# Editing a nanobody against a replication factor-A protein 1 domain

The target is the replication factor-A protein 1 N-terminal domain-containing protein from fabids.

Target sequence: MPVHLTPNAISAIVAGDVNSKPLVQVLDIKLIGNAQERYSLLISDAVSAEQAMLATQLNDIVKTGRVKKGSVIQLIDYVCSPIKNRKFVLSLVLH

Starting nanobody, numbered sequentially along the chain: EVQLVESGGGVVQPGGSLRLSCVASRITVSRYIIAWYRQTPGNQRDWLATILISGTTEYADSVKGRFTVSRDNAKNTVYLQMNSLRPEDTALYYCRDLRSNYWGQGTLVTVSS

Modelled complex:
């Protein structure tokens, strides 16, 4: 069965949606801190792509390889600040 | 450097069909997520359709059933088949790799009687 993404999920989250549980694809993963281990994921809803910070309690999903480049994940808990520098943080995902 | 070149635009009558091409150089299209967009003057680009690495496709509601995105790996090309064209489909059409912020020049489609 083909795995579909949830188009327009990113724009909905940026506009304030906190209730949907969209499917997105991980396009890239970067480690962005030496002193405090933190991962940034490039995620896509098939319409666009956006950088999202992984909450540090989730670091193990990346470190163990359960989430990697190409993974499709479901966003369960997340927040996107509407203010400057738009802070998009993923607090719970299903993989 | 990823370069995608759009072509196949032209003038067609309402109800007509047109196939756009997105030809890649320096990359293998099957390893990237490729999406089609269109833009009218003074407006933001509208997303139309995407083909995922897996070959799964996604469509905007506005074009579902009329437009089909496909990929020909031998020609390193992604196509947008546009059927039942309407005057409101008149726009500049772009393809893009979703990991990139590169936008090409686009290909113009004019639907007019």
């Amino acid at each position: 069965m083909p795995v579909h993404l949830t188009p327009n999920a990113i724009s909905a989250i940026v506009a304030g949606d906190v209730n949907s549980k969209p499917l997105v694809q991980v396009l890239d993963i970067k480690l962005i801190g030496n002193a405090q281990e933190r991962y940034s994921l490039l995620i896509s809803d098939a319409v666009s792509a956006e950088q999202a910070m992984l909450a540090t309690q989730l670091n193990d999903i990346v470190k163990t390889g359960r989430v990697k480049k190409g993974s499709v994940i479901q966003l369960i808990d997340y927040v996107c600040s509407p203010i400057k520098n738009r802070k998009f943080v993923l607090s719970l995902v299903l993989h | 450097e990823v370069q995608l070149v759009e072509s196949g635009g032209g003038v067609v009558q309402p109800g007509g069909s047109l196939r756009l091409s997105c030809v890649a150089s320096r990359i293998t299209v099957s390893r990237y997520i490729i999406a089609w967009y269109r833009q009218t003057p003074g407006n933001q680009r509208d997303w139309l359709a995407t083909i995922l690495i897996s070959g799964t496709t996604e469509y905007a509601d506005s074009v579902k059933g009329r437009f089909t995105v496909s990929r020909d790996n031998a020609k390193n090309t992604v196509y947008l088949q546009m059927n039942s064209l309407r005057p409101e489909d008149t726009a500049l059409y772009y393809c893009r790799d979703l990991r990139s912020n590169y936008w090409g020049q686009g290909t113009l489609v004019t639907v007019s009687s």

All structures and binding effects described here were computed, not measured.

## 1. Position 99

The starting design served as the first reference, the best design so far. The first variant changed the binder's arginine 99 to leucine in CDR3. The arginine had packed on target Leu27, close to the like charge of target Lys69.

The edit was predicted to be harmless but no help, so the reference stayed. Leu99 touched target Leu27 and Leu42, while binder Tyr37 lost its hydrogen bond to the target Val47 backbone. Any benefit from removing the repulsion may have been offset.

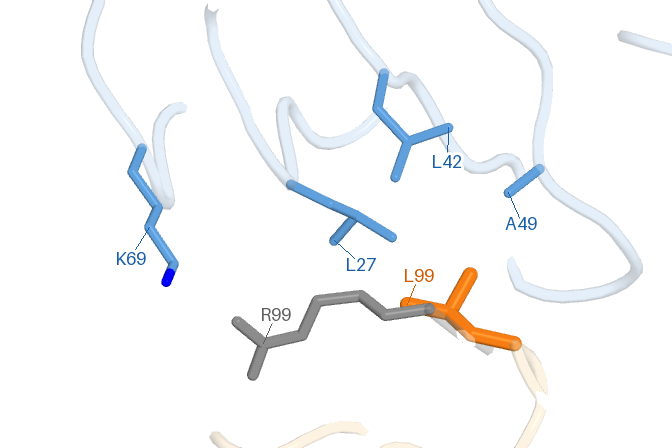
Arginine 99 to leucine beside target Leu27, Leu42 and Lys69, with the old side chain gray, the new one orange and the target's residues blue. These views use one predicted model apiece and draw its polar contacts as dashes; the description keeps to bonds found in a majority of the models.

## 2. Positions 33 and 96

This variant changed isoleucine 33 to valine in CDR1 and arginine 96 to glutamine in CDR3. The isoleucine had rested on target Leu27, and the arginine had only grazed target Val47 and Ser48.

The calculation strongly disfavored the pair, which was dropped. No reliable pose emerged. Shortening a hydrophobic contact or removing the arginine could each have been responsible.

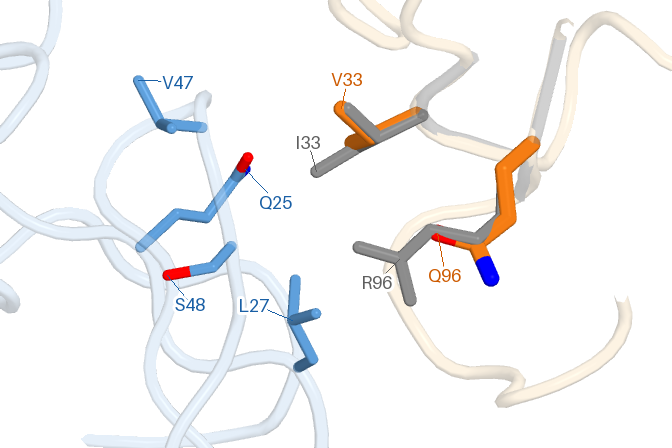
Isoleucine 33 to valine and arginine 96 to glutamine, overlaid on the reference pose near target Leu27, Val47 and Ser48.

## 3. Position 99

Arginine 99 to asparagine put a small, neutral, polar side chain where the arginine had met target Leu27 and approached Lys69.

Predicted binding was essentially unchanged, and the reference stood. Asn99 still touched target Leu27, suggesting that this contact needed neither length nor a strongly hydrophobic residue.

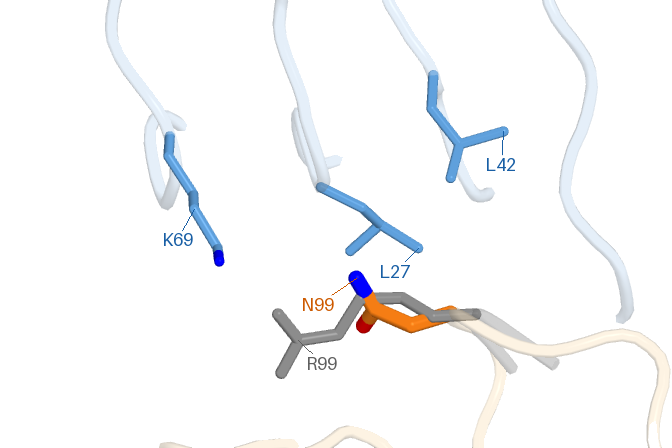
Arginine 99 to asparagine beside target Leu27, Leu42 and Lys69.

## 4. Position 98

In CDR3, leucine 98 to phenylalanine enlarged a side chain that had packed on target Ala46.

This edit was predicted to be very harmful and was discarded. The model found no dependable pose. A rigid aromatic ring may have been too bulky for the space beside the target loop carrying Ala46.

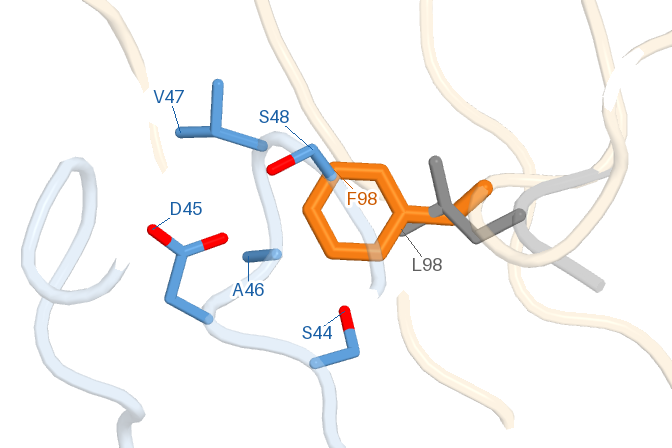
Leucine 98 to phenylalanine, overlaid on the reference pose near target Ala46, Val47 and Ser48.

## 5. Positions 56 and 99

Threonine 56 to leucine in CDR2 came with arginine 99 to glutamate. The threonine had touched target Pro2 and His4, while the arginine had lain on target Leu27 near Lys69.

Together they were predicted to weaken binding greatly, and the reference remained. The pose was uncertain. Glutamate might have complemented the target's lysine, but a negative charge beside a hydrophobic patch can also be costly. The two edits could not be judged separately.

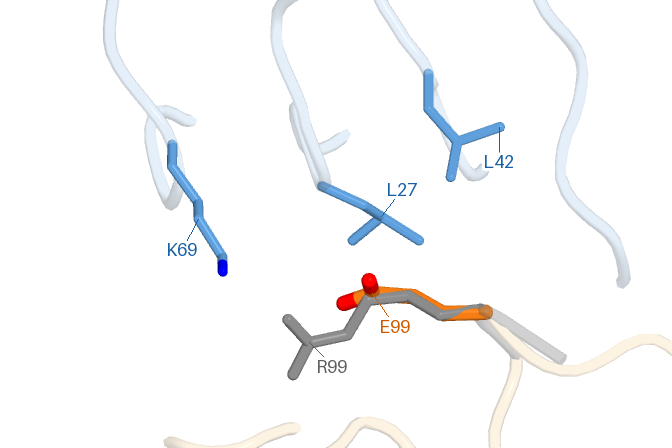
Arginine 99 to glutamate, overlaid on the reference pose near target Leu27, Leu42 and Lys69.

## 6. Position 99

Arginine 99 to threonine placed a short, branched residue at the arginine's site against target Leu27, near Lys69.

The calculation had no real preference, so the edit was not kept. Thr99 preserved the Leu27 contact. Like leucine and asparagine, it suggested that relieving the charge repulsion was not enough by itself.

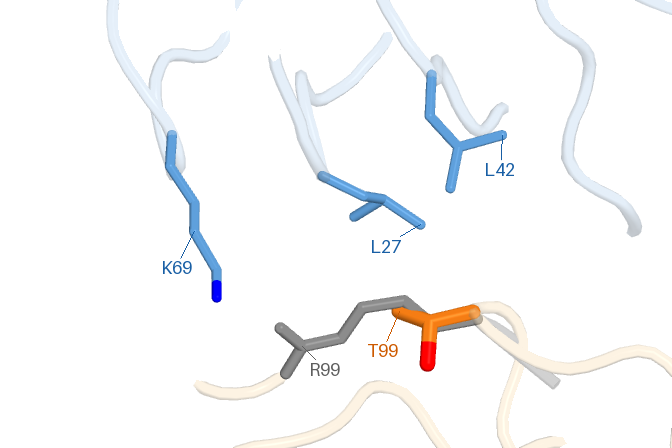
Arginine 99 to threonine beside target Leu27, Leu42 and Lys69.

## 7. Positions 57 and 58

The CDR2 edits were threonine 57 to tyrosine and glutamate 58 to alanine. The threonine had just brushed target His4. The glutamate had hydrogen-bonded to target His4 and the Leu5 backbone, and packed on His4 and Ala46.

The variant was heavily disfavored by the calculation and set aside. It had no trustworthy pose. Alanine's methyl group cannot form the glutamate's hydrogen bonds, a plausible cause, although the bulky tyrosine may have contributed.

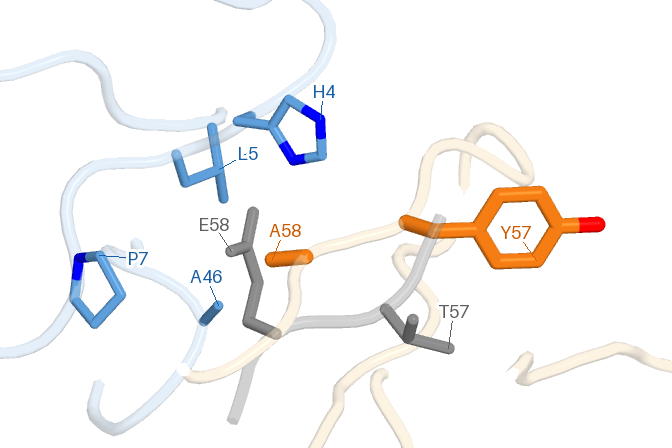
Glutamate 58 to alanine and threonine 57 to tyrosine near target His4, Leu5 and Ala46.

## 8. Positions 52 and 98

Leucine 52 to glycine in CDR2 was paired with leucine 98 to isoleucine. The leucines had packed on target Leu5 and Ala46, respectively.

A large loss of binding was predicted, and neither edit was retained. Gly52 made no lasting contact, Ile98 touched target Ser48 instead, and binder Thr56 lost target Pro2 and His4. Removing the side chain at 52 may have loosened CDR2, though the altered branching at 98 could also have mattered.

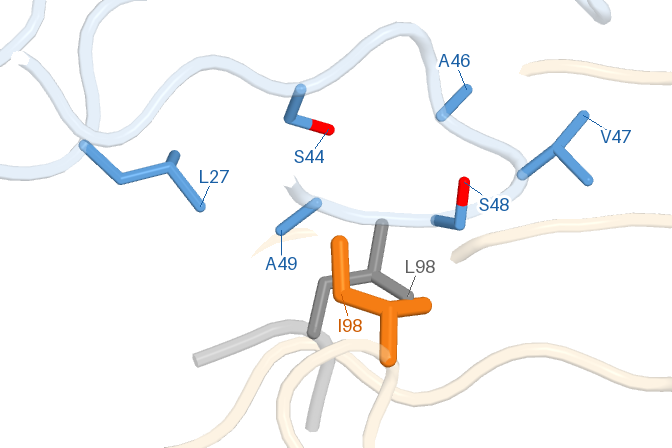
Leucine 98 to isoleucine beside target Ala46, Val47 and Ser48.

## 9. Positions 31, 33 and 34

CDR1 received arginine 31 to threonine, isoleucine 33 to threonine and isoleucine 34 to threonine. Only Ile33 had made steady contact, with target Leu27.

The combination was predicted to be severely harmful, leaving the reference in place. No convincing pose was found. A more polar residue at 33 may have suited Leu27 poorly, or the other edits may have disturbed the loop's shape.

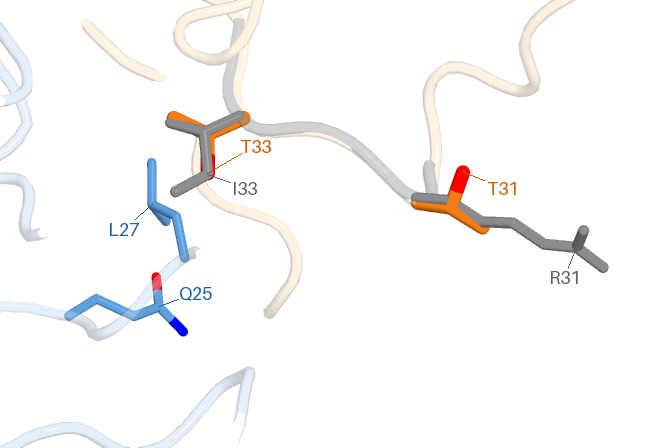
Isoleucine 33 to threonine and arginine 31 to threonine, overlaid on the reference pose near target Gln25 and Leu27.

## 10. Positions 28 and 52

Threonine 28 to aspartate in CDR1 accompanied leucine 52 to isoleucine. The threonine had made no steady contact, and the leucine had packed on target Leu5.

The calculation favored this variant, and it became the reference. Asp28 stayed off the target, while Ile52 touched both target Leu5 and Gln25. Neighboring binder Ile53 now packed on Gln25 and hydrogen-bonded to it through its own backbone, although binder Thr56 lost target Pro2. Isoleucine's branching may have seated CDR2 better, but an indirect effect of Asp28 could not be excluded.

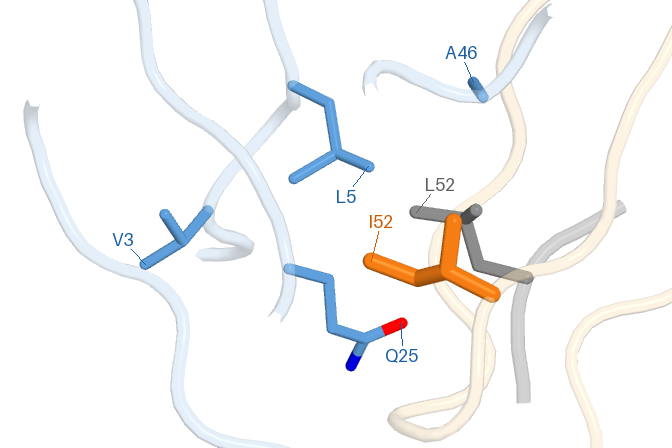
Leucine 52 to isoleucine beside target Leu5 and Gln25.

## 11. Position 50

Threonine 50 to tyrosine altered a CDR2 residue that had packed on target Ala46 and hydrogen-bonded to its backbone.

The edit was predicted to weaken binding sharply and was not adopted. The complex could not be modelled with confidence. Tyrosine also has a hydroxyl, but carries it at the far end of a large ring, probably too far out for this close contact.

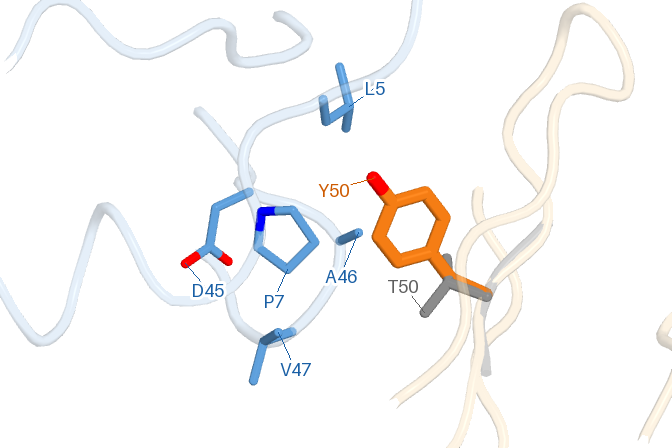
Threonine 50 to tyrosine, overlaid on the reference pose near target Asp45, Ala46 and Val47.

## 12. Positions 32, 56 and 99

This variant combined tyrosine 32 to aspartate in CDR1, threonine 56 to leucine and arginine 99 to glycine. The tyrosine had had no steady partner, and the threonine had touched target His4. In the current reference, the arginine had packed on target Leu27 and Leu42, near Lys69.

The set was predicted to strengthen binding, and all three edits entered the new reference. Leu56 spread across target Pro2, Val3 and His4, while Asp32 and Gly99 made only glancing contacts. Binder Ile33 gained target Gln25, and binder Leu98 traded target Ala46 for Ser48. Broader packing and less positive charge may both have helped. Leu56 had also appeared in variant 5, so its effect could not be read from either combination alone.

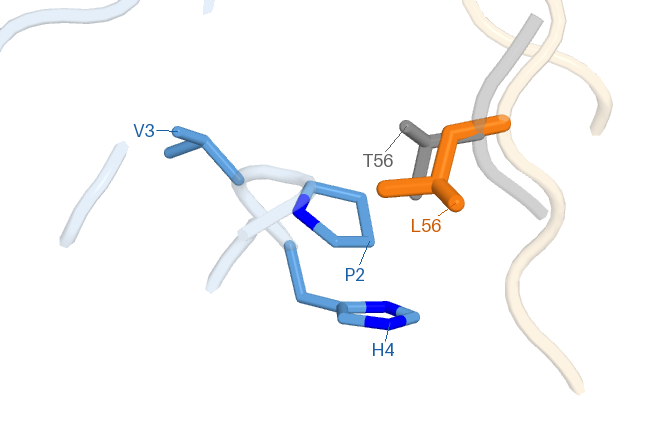
Threonine 56 to leucine beside target Pro2, Val3 and His4.

## 13. Positions 35, 57 and 98

The edits were alanine 35 to serine in CDR1, threonine 57 to tyrosine and leucine 98 to aspartate. The alanine and threonine had lightly touched target Ala46 and His4, respectively, and the leucine had packed on target Ser48.

The calculation strongly disfavored them, and the reference held. No pose was well supported. Burying a charge in place of Leu98 could have been costly, but Tyr57, shared with variant 7, was also a suspect.

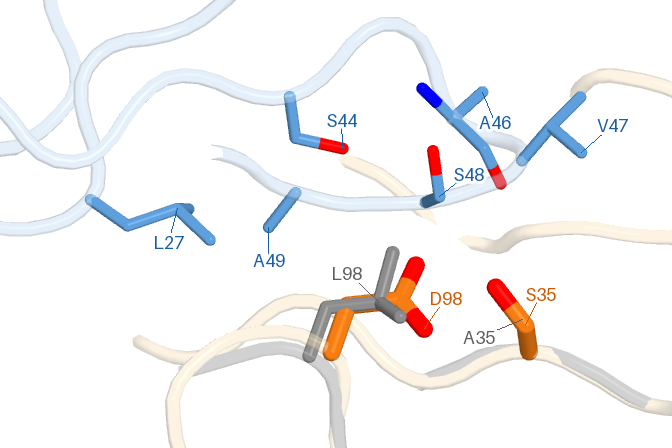
Leucine 98 to aspartate and alanine 35 to serine, overlaid on the reference pose near target Ala46 and Ser48.

## 14. Position 56

Leucine 56 to asparagine made a polar residue of the one that had covered target Pro2, Val3 and His4.

The edit was predicted to be harmless, with no gain to justify replacing the reference. Asn56 hydrogen-bonded to the target Val3 backbone, and binder Trp47 regained packing on target Ala46. Near the target's N-terminus, a backbone hydrogen bond apparently could stand in for hydrophobic packing.

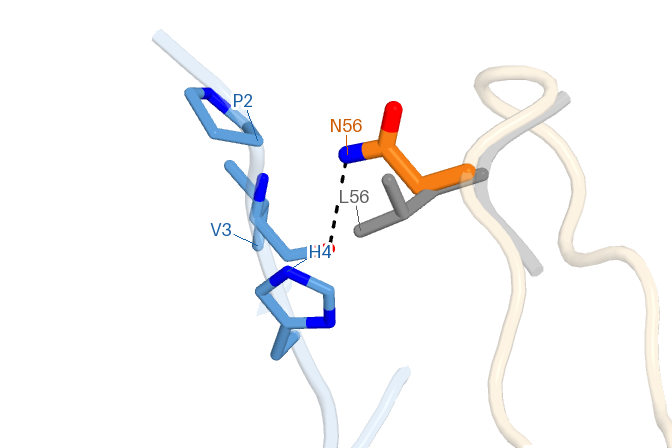
Leucine 56 to asparagine beside target Pro2, Val3 and His4.

## 15. Positions 50, 58 and 96

Threonine 50 to arginine, glutamate 58 to aspartate and arginine 96 to lysine were made together. The threonine had hydrogen-bonded to the target Ala46 backbone, and the glutamate to target His4 and the Leu5 backbone. The arginine had skimmed target Val47 and Ser48.

The variant was predicted to be highly harmful and was dropped. Its pose was unreliable. Arginine may have crowded Ala46, and aspartate, despite keeping the charge, may have been too short to reach the glutamate's partners.

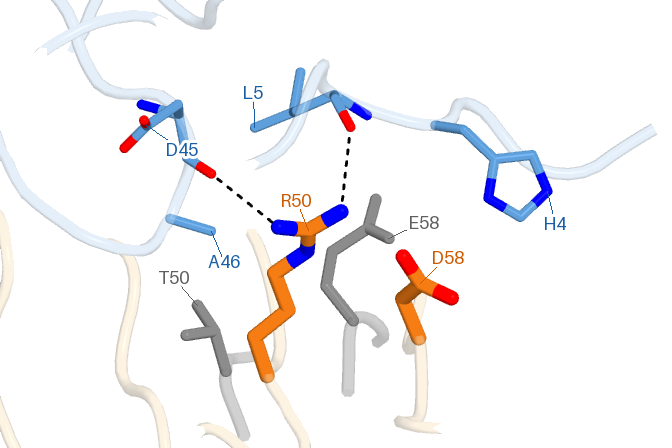
Glutamate 58 to aspartate and threonine 50 to arginine near target His4, Leu5 and Ala46.

## 16. Positions 54, 96 and 98

Serine 54 to glutamine in CDR2 joined arginine 96 to asparagine and leucine 98 to valine. The serine had grazed target Gln25, the arginine had grazed target Val47 and Ser48, and the leucine had packed on Ser48.

Predicted binding fell steeply, so the reference was kept. Gln54 hydrogen-bonded to target Gln25 and Val98 still touched Ser48, but Asn96 lost contact and the pose shifted. Binder Trp47 lost its hydrogen bond to the target Ala46 backbone, and binder Leu56 left target Pro2. The new bond apparently could not compensate for the altered fit.

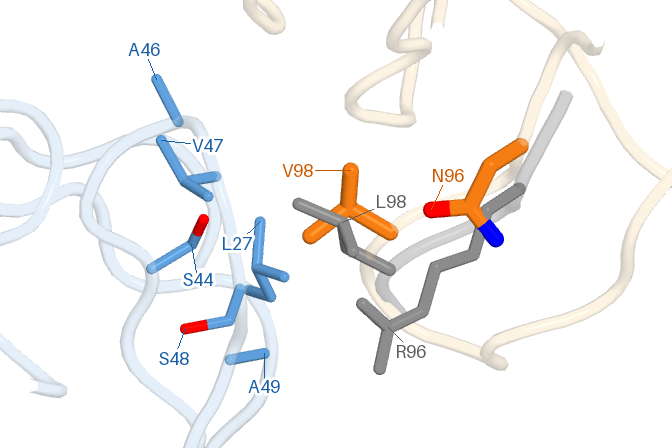
Leucine 98 to valine and arginine 96 to asparagine near target Ala46, Val47 and Ser48.

## 17. Positions 33, 52 and 56

This variant carried isoleucine 33 to serine, isoleucine 52 to histidine and leucine 56 to tyrosine. On the target, the old residues had packed on Gln25 and Leu27, on Leu5, and on Pro2 through His4, respectively.

The calculation disfavored it by a wide margin, and it was discarded. Ser33 kept only target Leu27, His52 still met Leu5, and Tyr56 kept the leucine's contacts while adding a hydrogen bond to His4. The contacts explained little, though polar residues at 33 and 52 may have matched the target's leucines poorly.

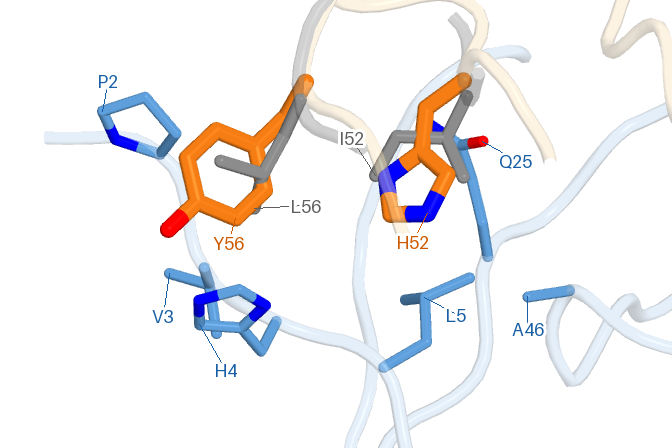
Leucine 56 to tyrosine and isoleucine 52 to histidine beside target Pro2, Val3, His4 and Leu5.

## 18. Position 50

Threonine 50 to serine removed a methyl group from the residue that had packed on target Ala46 and hydrogen-bonded to its backbone.

This edit was predicted to be helpful and produced the new reference. Ser50 kept both interactions, and binder Ile33 and Leu98 now also packed on Ala46. The smaller side chain probably let the target loop settle closer, consistent with the poor result for tyrosine here.

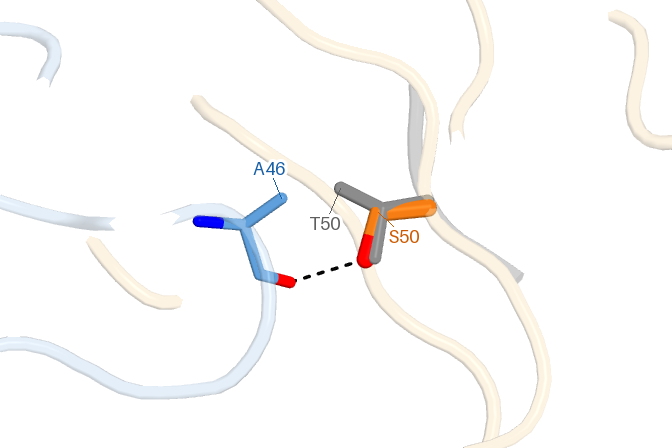
Threonine 50 to serine beside target Ala46.

## 19. Position 98

Leucine 98 to glycine removed the side chain that had packed on target Ala46 and Ser48.

The edit was predicted to weaken binding greatly and was not kept. Gly98 only brushed target Leu27 and Ala49, the pose moved, and binder Ile33 lost target Gln25. Together with the phenylalanine result, this suggested a space that needed filling but had little room to spare.

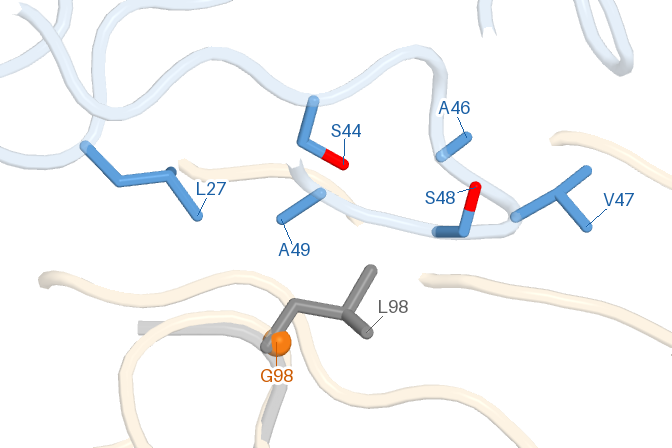
Leucine 98 to glycine near target Leu27, Ala46, Ser48 and Ala49.

## The final design and what the target wants

Variant 18 was the best overall, with a confidently modelled interface and far stronger predicted binding than the start. It differed from the starting nanobody at Asp28, Asp32, Ser50, Ile52, Leu56 and Gly99.

Final sequence: EVQLVESGGGVVQPGGSLRLSCVASRIDVSRDIIAWYRQTPGNQRDWLASIIISGLTEYADSVKGRFTVSRDNAKNTVYLQMNSLRPEDTALYYCRDLGSNYWGQGTLVTVSS

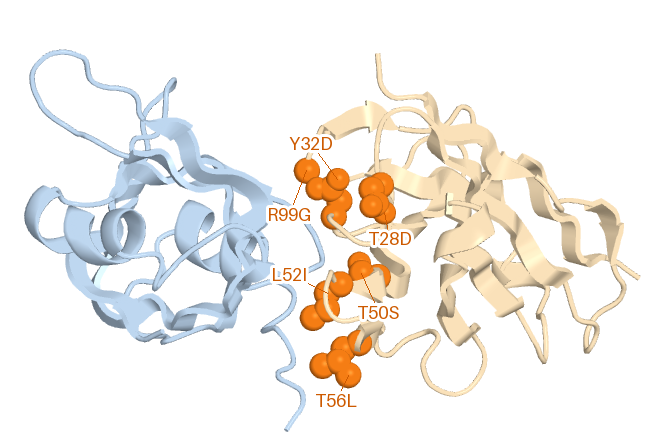
The whole final complex, with the target pale blue, the binder pale orange and the side chains that differ from the start as orange spheres.

The predictions favored a close fit around target Ala46 and Val47. That meant a small hydroxyl-bearing residue at binder position 50, preferably serine, and leucine at 98. Framework Tyr37 and Trp47, never edited, hydrogen-bonded to the backbone of this target loop.

Along the target's N-terminal stretch, the favored designs kept binder Glu58 for hydrogen bonds to His4 and the Leu5 backbone, with an aliphatic residue at 52 against Leu5. Binder Ile33 and Ile53 covered the strand bearing target Gln25 and Leu27. Positions 33, 52 and 58 were only edited in combinations, so their requirements were less certain. Position 56 accepted leucine or asparagine, and 99 tolerated several uncharged residues.

The predictions argued most directly against an aromatic ring at 50 and against phenylalanine or glycine at 98. More tentatively, they favored avoiding smaller or polar residues at 33, shorter ones at 58, tyrosine at 57 and replacements for Arg96.